The surface covered by the binder was a patch of strands and adjoining loops on the glycine cleavage system H protein of Meloidogyne, where acidic side chains lay among valines, alanines and a tyrosine. The binder was a 63-residue miniprotein that faced this patch with two helices. All structures and binding effects described here were predicted by computation, and none was measured.

Target sequence: MFRSIRALNATICPTLNSNWTLQRIAQNERNCFRQFSFTSKVEDRYYTKKHEWIELEKHVKGEIGTVGITDFAQQSLGDVVYVELPEVGTKLAKDDTAGAIESVKAASDLYSPMTGEVVELNAEVQDKPQLVNKSCFEKGWLYKLKIVDPSELSQLMDEKTYEEYEASESNS

Starting binder sequence: SIRETIREIEEFIKFRLLSQGRARAEMEAAGRSYAEQHALRMRVQEELRPHRQRLAMLEAMLQ

Co-folded model of the target and the binder:
């Protein structure tokens, strides 16, 4: 049930015939529904042992990364009711308390995955906290962080390492 | 029933958390300090602790 394994499988999996068929359909329909040229961004997702993630494209100082919680974390919390996010302009060190997520079953602190400055909050999640449950990797992102030290990425887990960590911890 | 009691506790907790969120938003708009808003959060978490403990106990009884 890991999102990144699904993306890799979707690229080469023979049961997904959609790449070929969708390409033909998209060409015909896009002439009628032209929309913004799709930005070809390849973002890498890195994880903490506290089940938070940061997505980065360039891995350089000053880059803005997107921060959220994992599918494991949102399942463990259950229905999220309230999200406390840091103020824009807040400077966080790696592992600083950044905020909190409160659910019917529990409250959990949020910890910054990297050192940086908060530059954006997800207002939609503040208004609709259940987006964290329904779309934790996409619409349910929490805040954006302008990183100051890309070398900290070596302290985070890539997707494969996190999957192994999660499996060993859940043991179910 | 146990399931109905679980639902009642869940709805109470949800209502309390939503009312806290509105109160904190009002405090922020009025210029109240973060320390005051944090104190409200801590008081609500303390209030909810026994309800969450009871909820966990009832859920275990259904297993």
């Amino acid at each position: 049930m890991f999102r990144s394994i699904r993306a890799l499988n979707a690229t080469i999996c023979p049961t997904l015939n959609s790449n070929w068929t969708l390409q033909r359909i998209a060409q015909n329909e896009r002439n009628c529904f032209r929309q913004f040229s799709f930005t070809s961004k390849v973002e890498d997702r890195y994880y903490t042992k506290k089940h938070e993630w940061i997505e980065l494209e360039k891995h350089v100082k000053g880059e803005i990364g997107t921060v959220g919680i994992t599918d494991f974390a949102q399942q463990s919390l259950g229905d999220v009711v309230y999200v406390e996010l840091p103020e824009v302009g807040t400077k966080l060190a790696k592992d600083d308390t950044a905020g909190a997520i409160e659910s019917v079953k529990a409250a959990s602190d949020l910890y910054s995955p990297m050192t940086g400055e908060v530059v954006e909050l997800n207002a939609e999640v503040q208004d609709k906290p259940q987006l964290v449950n329904k779309s934790c990797f996409e619409k349910g992102w929490l805040y954006k962080l302008k990183i100051v030290d890309p070398s900290e990425l070596s302290q985070l887990m890539d997707e494969k390492t996190y999957e192994e960590y999660e499996a060993s911890e859940s043991n179910s | 029933s146990i399931r109905e009691t679980i639902r009642e506790i869940e709805e109470f907790i949800k209502f309390r958390l939503l009312s806290q969120g509105r109160a904190r938003a009002e405090m922020e708009a009025a210029g109240r300090s973060y320390a005051e808003q944090h104190a409200l959060r801590m008081r609500v978490q303390e209030e909810l602790r026994p309800h969450r403990q009871r909820l966990a106990m009832l859920e275990a009884m259904l297993q």

In the starting design, the binder's first helix lay across target Val81, Tyr82 and Val104. Its second helix presented polar side chains to target Glu84, Glu102 and Asp109 and reached the stretch from Ser103 to Ala106. Each design was made from the best one so far, called the reference, and compared with it.

Judged against the starting reference, the E10Q design's predicted hold on the target was neither firmer nor looser. Binder Glu10, in the first helix, rested against target Val104, and glutamine did the same. The pose shifted and binder Gln45 met target Ala107, but removing the charge brought no evident benefit, and Glu10 stayed.

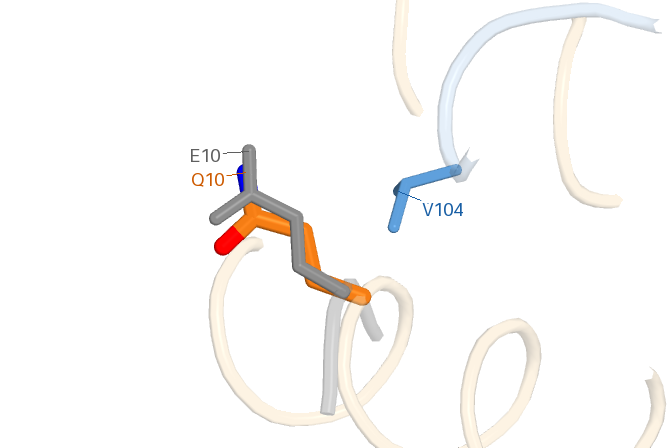
E10Q beside target Val104, with the old side chain in gray, the new one in orange and target residues in blue. Throughout, dashed lines are the polar contacts of just the one model drawn; the discussion ignores those that don't recur across predictions.

Under R52N, interaction with the target was predicted to be strongly disfavoured. Binder Arg52, in the second helix, had hydrogen-bonded to the backbone of target Ser103 and Val104 while lying along Lys105 and Ala106. With asparagine, the binder could not be placed reliably. The short amide probably lacked the reach to replace arginine at this loop.

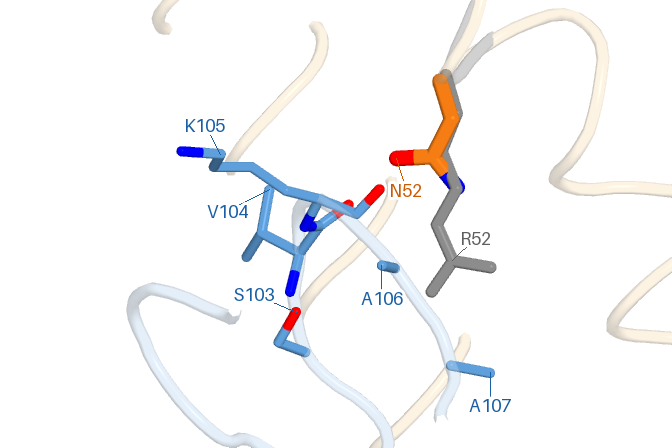
R52N laid onto the reference pose, with target residues Ser103 to Ala107.

For this binder, R52T was expected to hinder binding severely. Again no dependable bound arrangement emerged, so there were no new contacts to inspect. Threonine is short and branched, and it seemed unlikely to supply either the backbone hydrogen bonds or the extended packing of arginine. Arg52 was retained.

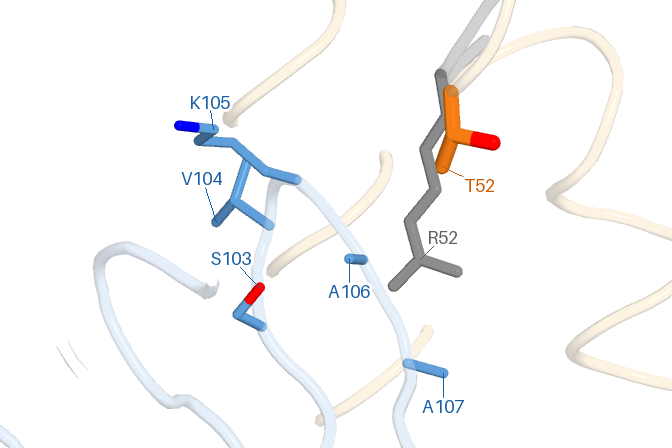
R52T with the target stretch from Ser103 to Ala107.

Compared with the reference, the Q20M design had a far firmer modelled hold. Binder Gln20, in the first helix, had hydrogen-bonded to target Glu102, whereas methionine settled against Tyr82. A flexible nonpolar chain suits an aromatic ring, and that contact may have been worth more than a hydrogen bond competing with water. The pose also moved: binder His38 gained a hydrogen bond to target Glu84, binder Lys14 passed from target Val81 to Val104, and binder Arg24 lost its hydrogen bond to target Tyr82. This design became the reference.

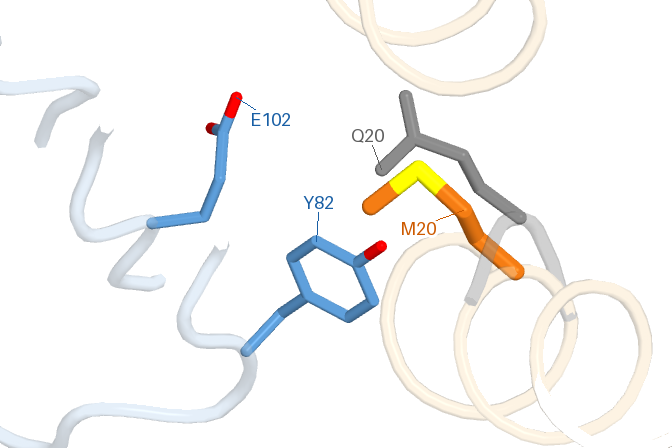
Q20M with target Tyr82 and Glu102.

With K14Y+Q45R, the computed interaction was favoured. In the first helix, Lys14 had touched only target Val104, while tyrosine spanned both Val81 and Val104. In the second, Arg45 kept the contact that glutamine had made with target Ala107 and added salt bridges to Glu102 and Asp109. Binder Arg24 also recovered its hydrogen bond to target Tyr82. A ring over valines and a positive charge between carboxylates were both plausible gains, but their contributions could not be separated. Both mutations were carried forward.

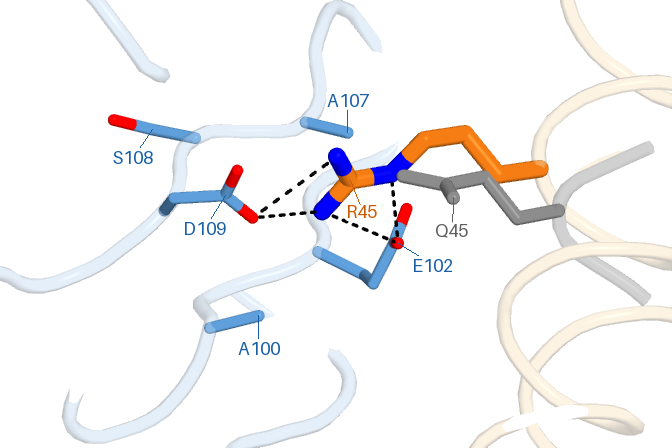
Q45R with target Ala100, Glu102, Ala107, Ser108 and Asp109.

I13R hindered predicted binding by a wide margin. Binder Ile13, in the first helix, had sat against target Val104. Arginine preserved that contact and added hydrogen bonds to the backbone of Ser103, Val104 and Ala106. Elsewhere, however, binder Leu18 left target Val81, Arg24 lost its hydrogen bond to target Tyr82, and Arg45 lost its salt bridge to target Glu102. Accommodating a long, charged side chain here apparently cost more than the new bonds returned.

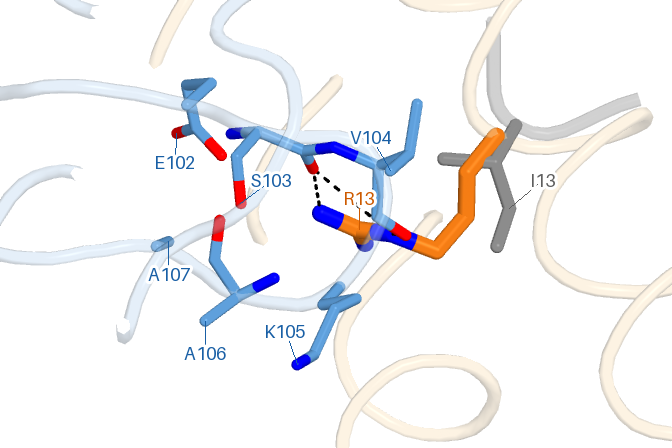
I13R with target residues Glu102 to Ala107.

Set against the reference, the L18F+R52Y design's hold was computed to be much looser. Leu18 in the first helix had packed against target Val81, which phenylalanine only grazed. Binder Tyr52 still lay along target Lys105 and Ala106 and bonded to the Ser103 backbone, but it lacked the Val104 backbone bond and the Glu102 salt bridge that arginine made in this reference. Binder Arg45 also slipped off target Ala107. Either mutation could have been responsible, and neither was kept.

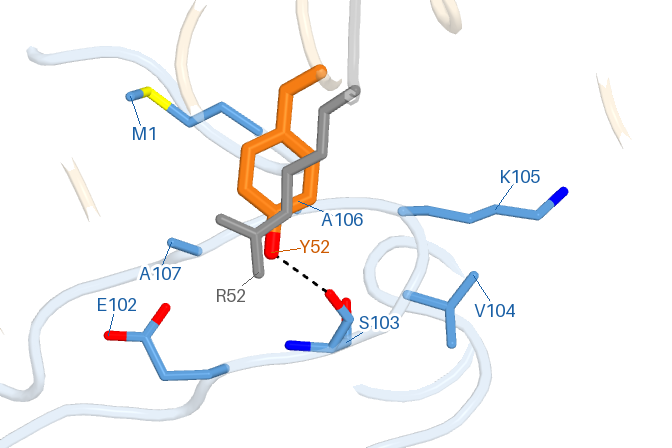
R52Y with the target segment from Glu102 to Ala107.

Under R41M, the modelled interaction was strongly favoured. Binder Arg41, in the second helix, had lain against target Tyr82, Glu84 and Ala100, forming salt bridges with Glu84 and Glu102. Methionine gave up the bridges and kept the packing, while binder Arg24, Tyr34 and His38 all closed in on target Glu84. One reading was that this site suited a nonpolar chain, because salt bridges do not always repay the cost of stripping water from a charge. The design became the new reference.

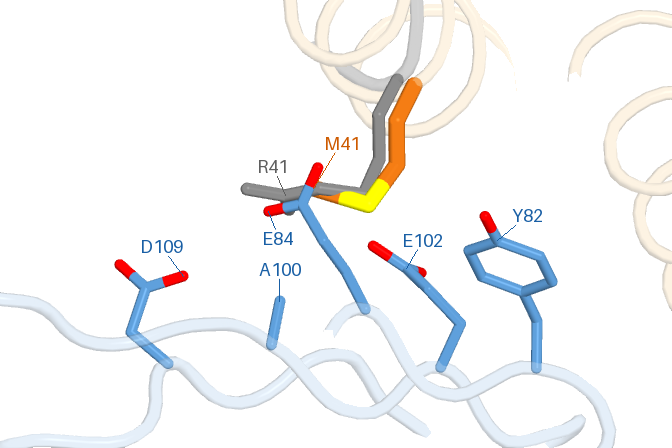
R41M with target Tyr82, Glu84, Ala100, Glu102 and Asp109.

R24Y was predicted to hinder binding greatly. From the first helix, Arg24 had touched target Tyr82 and Glu84, with a hydrogen bond to the former and a salt bridge to the latter. Tyrosine retained only the packing against Tyr82. Unlike position 41, this position appeared to depend on the polar interactions of arginine, which a neutral ring did not replace.

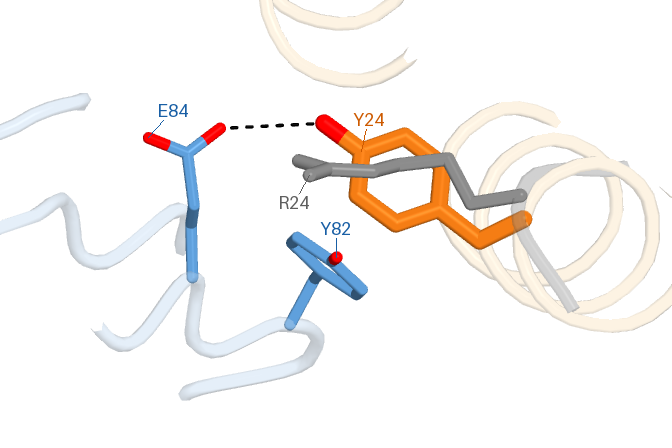
R24Y with target Tyr82 and Glu84, the old binder laid onto the new pose.

The M41L design's expected hold was about as firm as that of the reference. Binder Met41 had contacted target Tyr82, Glu84 and Ala100, while leucine contacted Glu84 and Glu102, and binder Arg52 additionally reached target Ala107. The similar result suggested that nonpolar character mattered more at position 41 than exact shape. Methionine remained in place.

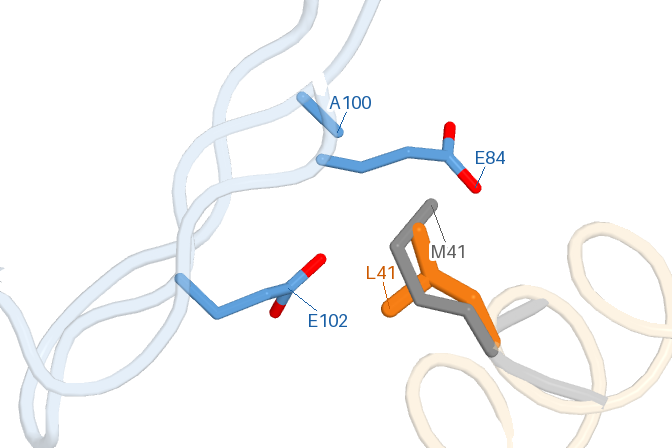
M41L with target Glu84, Ala100 and Glu102, the old binder laid onto the new pose.

With Y34K+M41R, interaction with the target was disfavoured in the prediction. Tyr34, in the second helix, had rested on target Glu84 and Glu87 and hydrogen-bonded to the Leu85 backbone. Lysine engaged only Glu87, adding a salt bridge there. Binder Arg41 regained its bridges to target Glu84 and Glu102, but Glu84 lost its salt bridge with binder Arg24 and its hydrogen bond with binder His38. The decline agreed with the earlier comparison of arginine and methionine at position 41, leaving the effect of Lys34 itself unresolved.

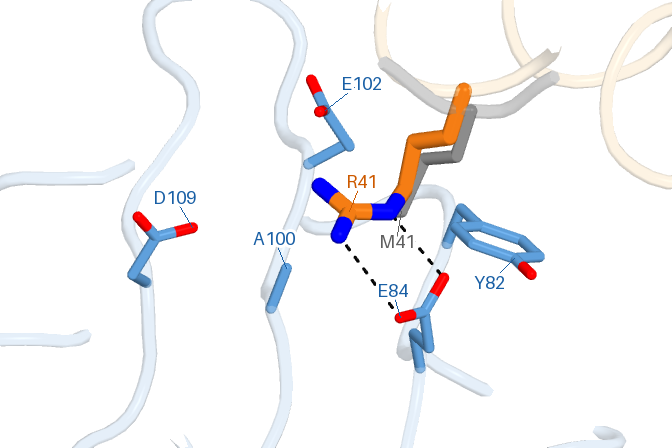
M41R with target Tyr82, Glu84, Ala100, Glu102 and Asp109.

For this binder, L17K was a severe hindrance to computed binding. Leu17, in the first helix, had been seated against target Val81 and Glu102, and the lysine design yielded no trustworthy pose. Although the nearby glutamate offered a possible partner, lysine probably brought a charge into a place that needed nonpolar packing.

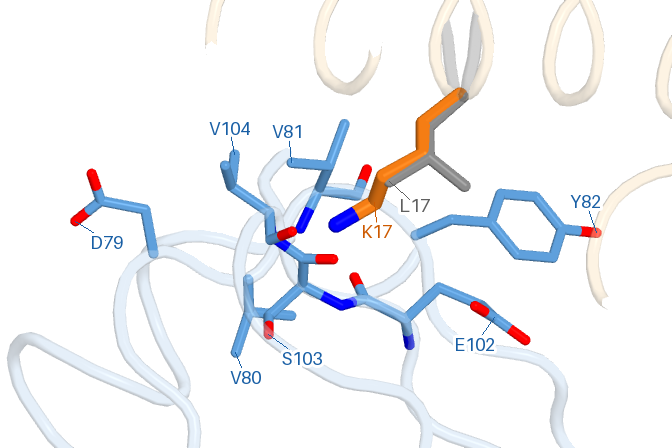
L17K laid onto the reference pose, with target Asp79 to Tyr82 and Glu102 to Val104.

Relative to the reference, M20L left the predicted hold essentially unchanged. Leucine leaned on target Tyr82 as methionine had, consistent with a preference for a nonpolar side chain here. Binder Leu17 and Arg52 picked up contacts with target Ser103 and Ala107, respectively, while binder Arg24 lost its hydrogen bond and salt bridge. The contacts did not explain why those losses were tolerated here when R24Y fared so poorly. Met20 stayed.

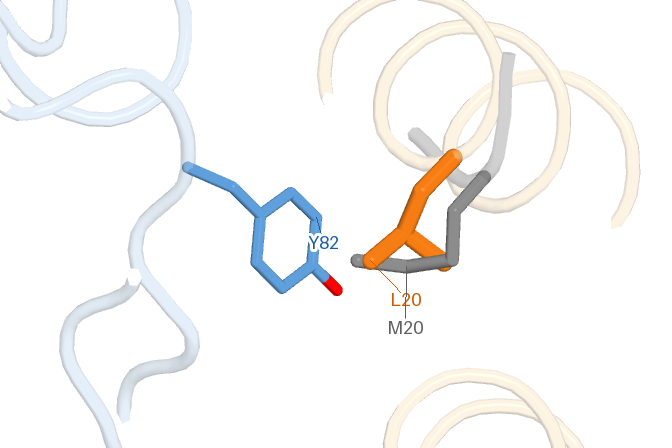
M20L beside target Tyr82.

Under Y14W, the modelled interaction was largely unaffected. Tryptophan covered target Val81 and Val104 just as binder Tyr14 had. Either aromatic side chain seemed able to span the valines, with no evident return on the larger ring system, and tyrosine was kept.

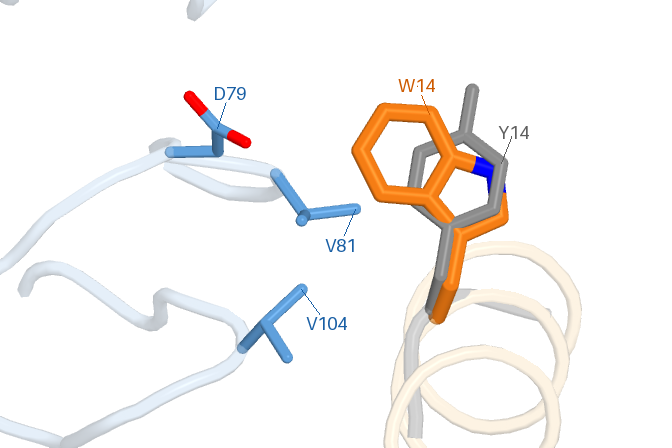
Y14W with target Asp79, Val81 and Val104.

R52L was expected to hinder binding heavily. In this reference, binder Arg52 formed a salt bridge with target Glu102, hydrogen-bonded to the backbone of Ser103 and Ala106, and ran alongside Lys105 and Ala106. With leucine, the placement of the binder became uncertain. A nonpolar side chain could offer packing but none of those polar bonds, which pointed to a need for arginine's charged tip as well as its length.

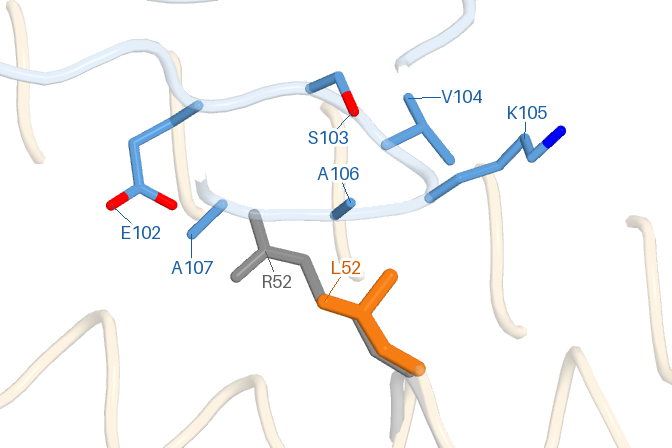
R52L laid onto the reference pose, with target residues Glu102 to Ala107.

Judged against the reference, the R45H design's predicted hold was far looser. Binder Arg45 had bridged target Glu102 and Asp109 and touched Ala107, whereas histidine made only a hydrogen bond to Glu102. Being shorter and mostly uncharged at neutral pH, it was presumably unable to serve both carboxylates.

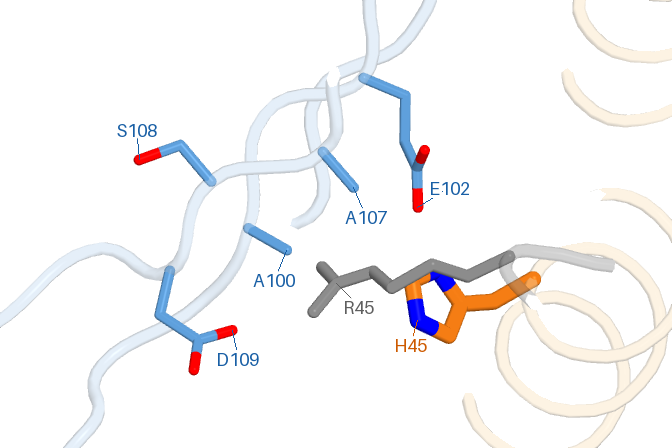
R45H with target Ala100, Glu102, Ala107, Ser108 and Asp109.

The best design overall was therefore K14Y+Q20M+R41M+Q45R. It was predicted to bind far better than the starting design, and its interface was modelled with confidence.

Final binder sequence: SIRETIREIEEFIYFRLLSMGRARAEMEAAGRSYAEQHALMMRVREELRPHRQRLAMLEAMLQ

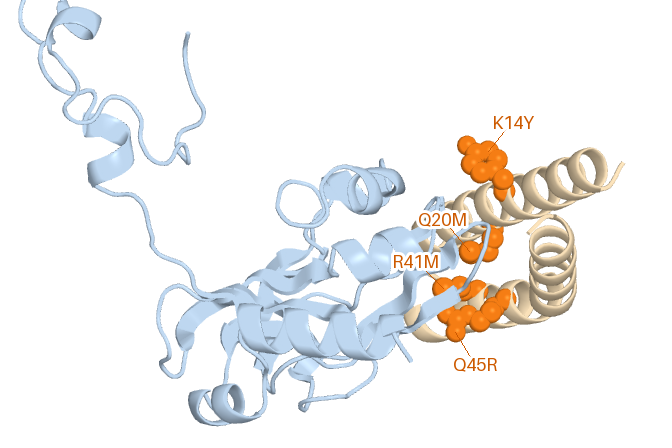
The whole final complex, with the target in pale blue, the binder in pale orange and the side chains that differ from the start as orange spheres.

Taken together, the predictions favoured a binder with a nonpolar centre and carefully placed arginines around it. Target Val81 and Val104 were best covered by binder Ile13, Leu17 and Leu18, with tyrosine or tryptophan at position 14, although the case for Leu18 and for an aromatic residue over Lys14 rested on paired mutations. Methionine or leucine suited binder position 20 against target Tyr82, and also position 41 beside target Glu84. Arginine was preferred at binder position 24 for target Tyr82 and Glu84, at 45 for Glu102 and Asp109, and at 52 for Glu102 and the backbone around Ser103 to Ala106. Binder Tyr34 and His38 added hydrogen bonds to the target's Leu85 backbone and to Glu84, but neither was varied alone.

The predictions argued against a positive charge at binder positions 13, 17 and 41, against glutamine at 20, and against exchanging the arginines at 24, 45 and 52 for neutral residues. Acidic as this surface was, an added salt bridge or hydrogen bond did not by itself mean better predicted binding, and each had to be weighed against the neighbouring contacts it disturbed.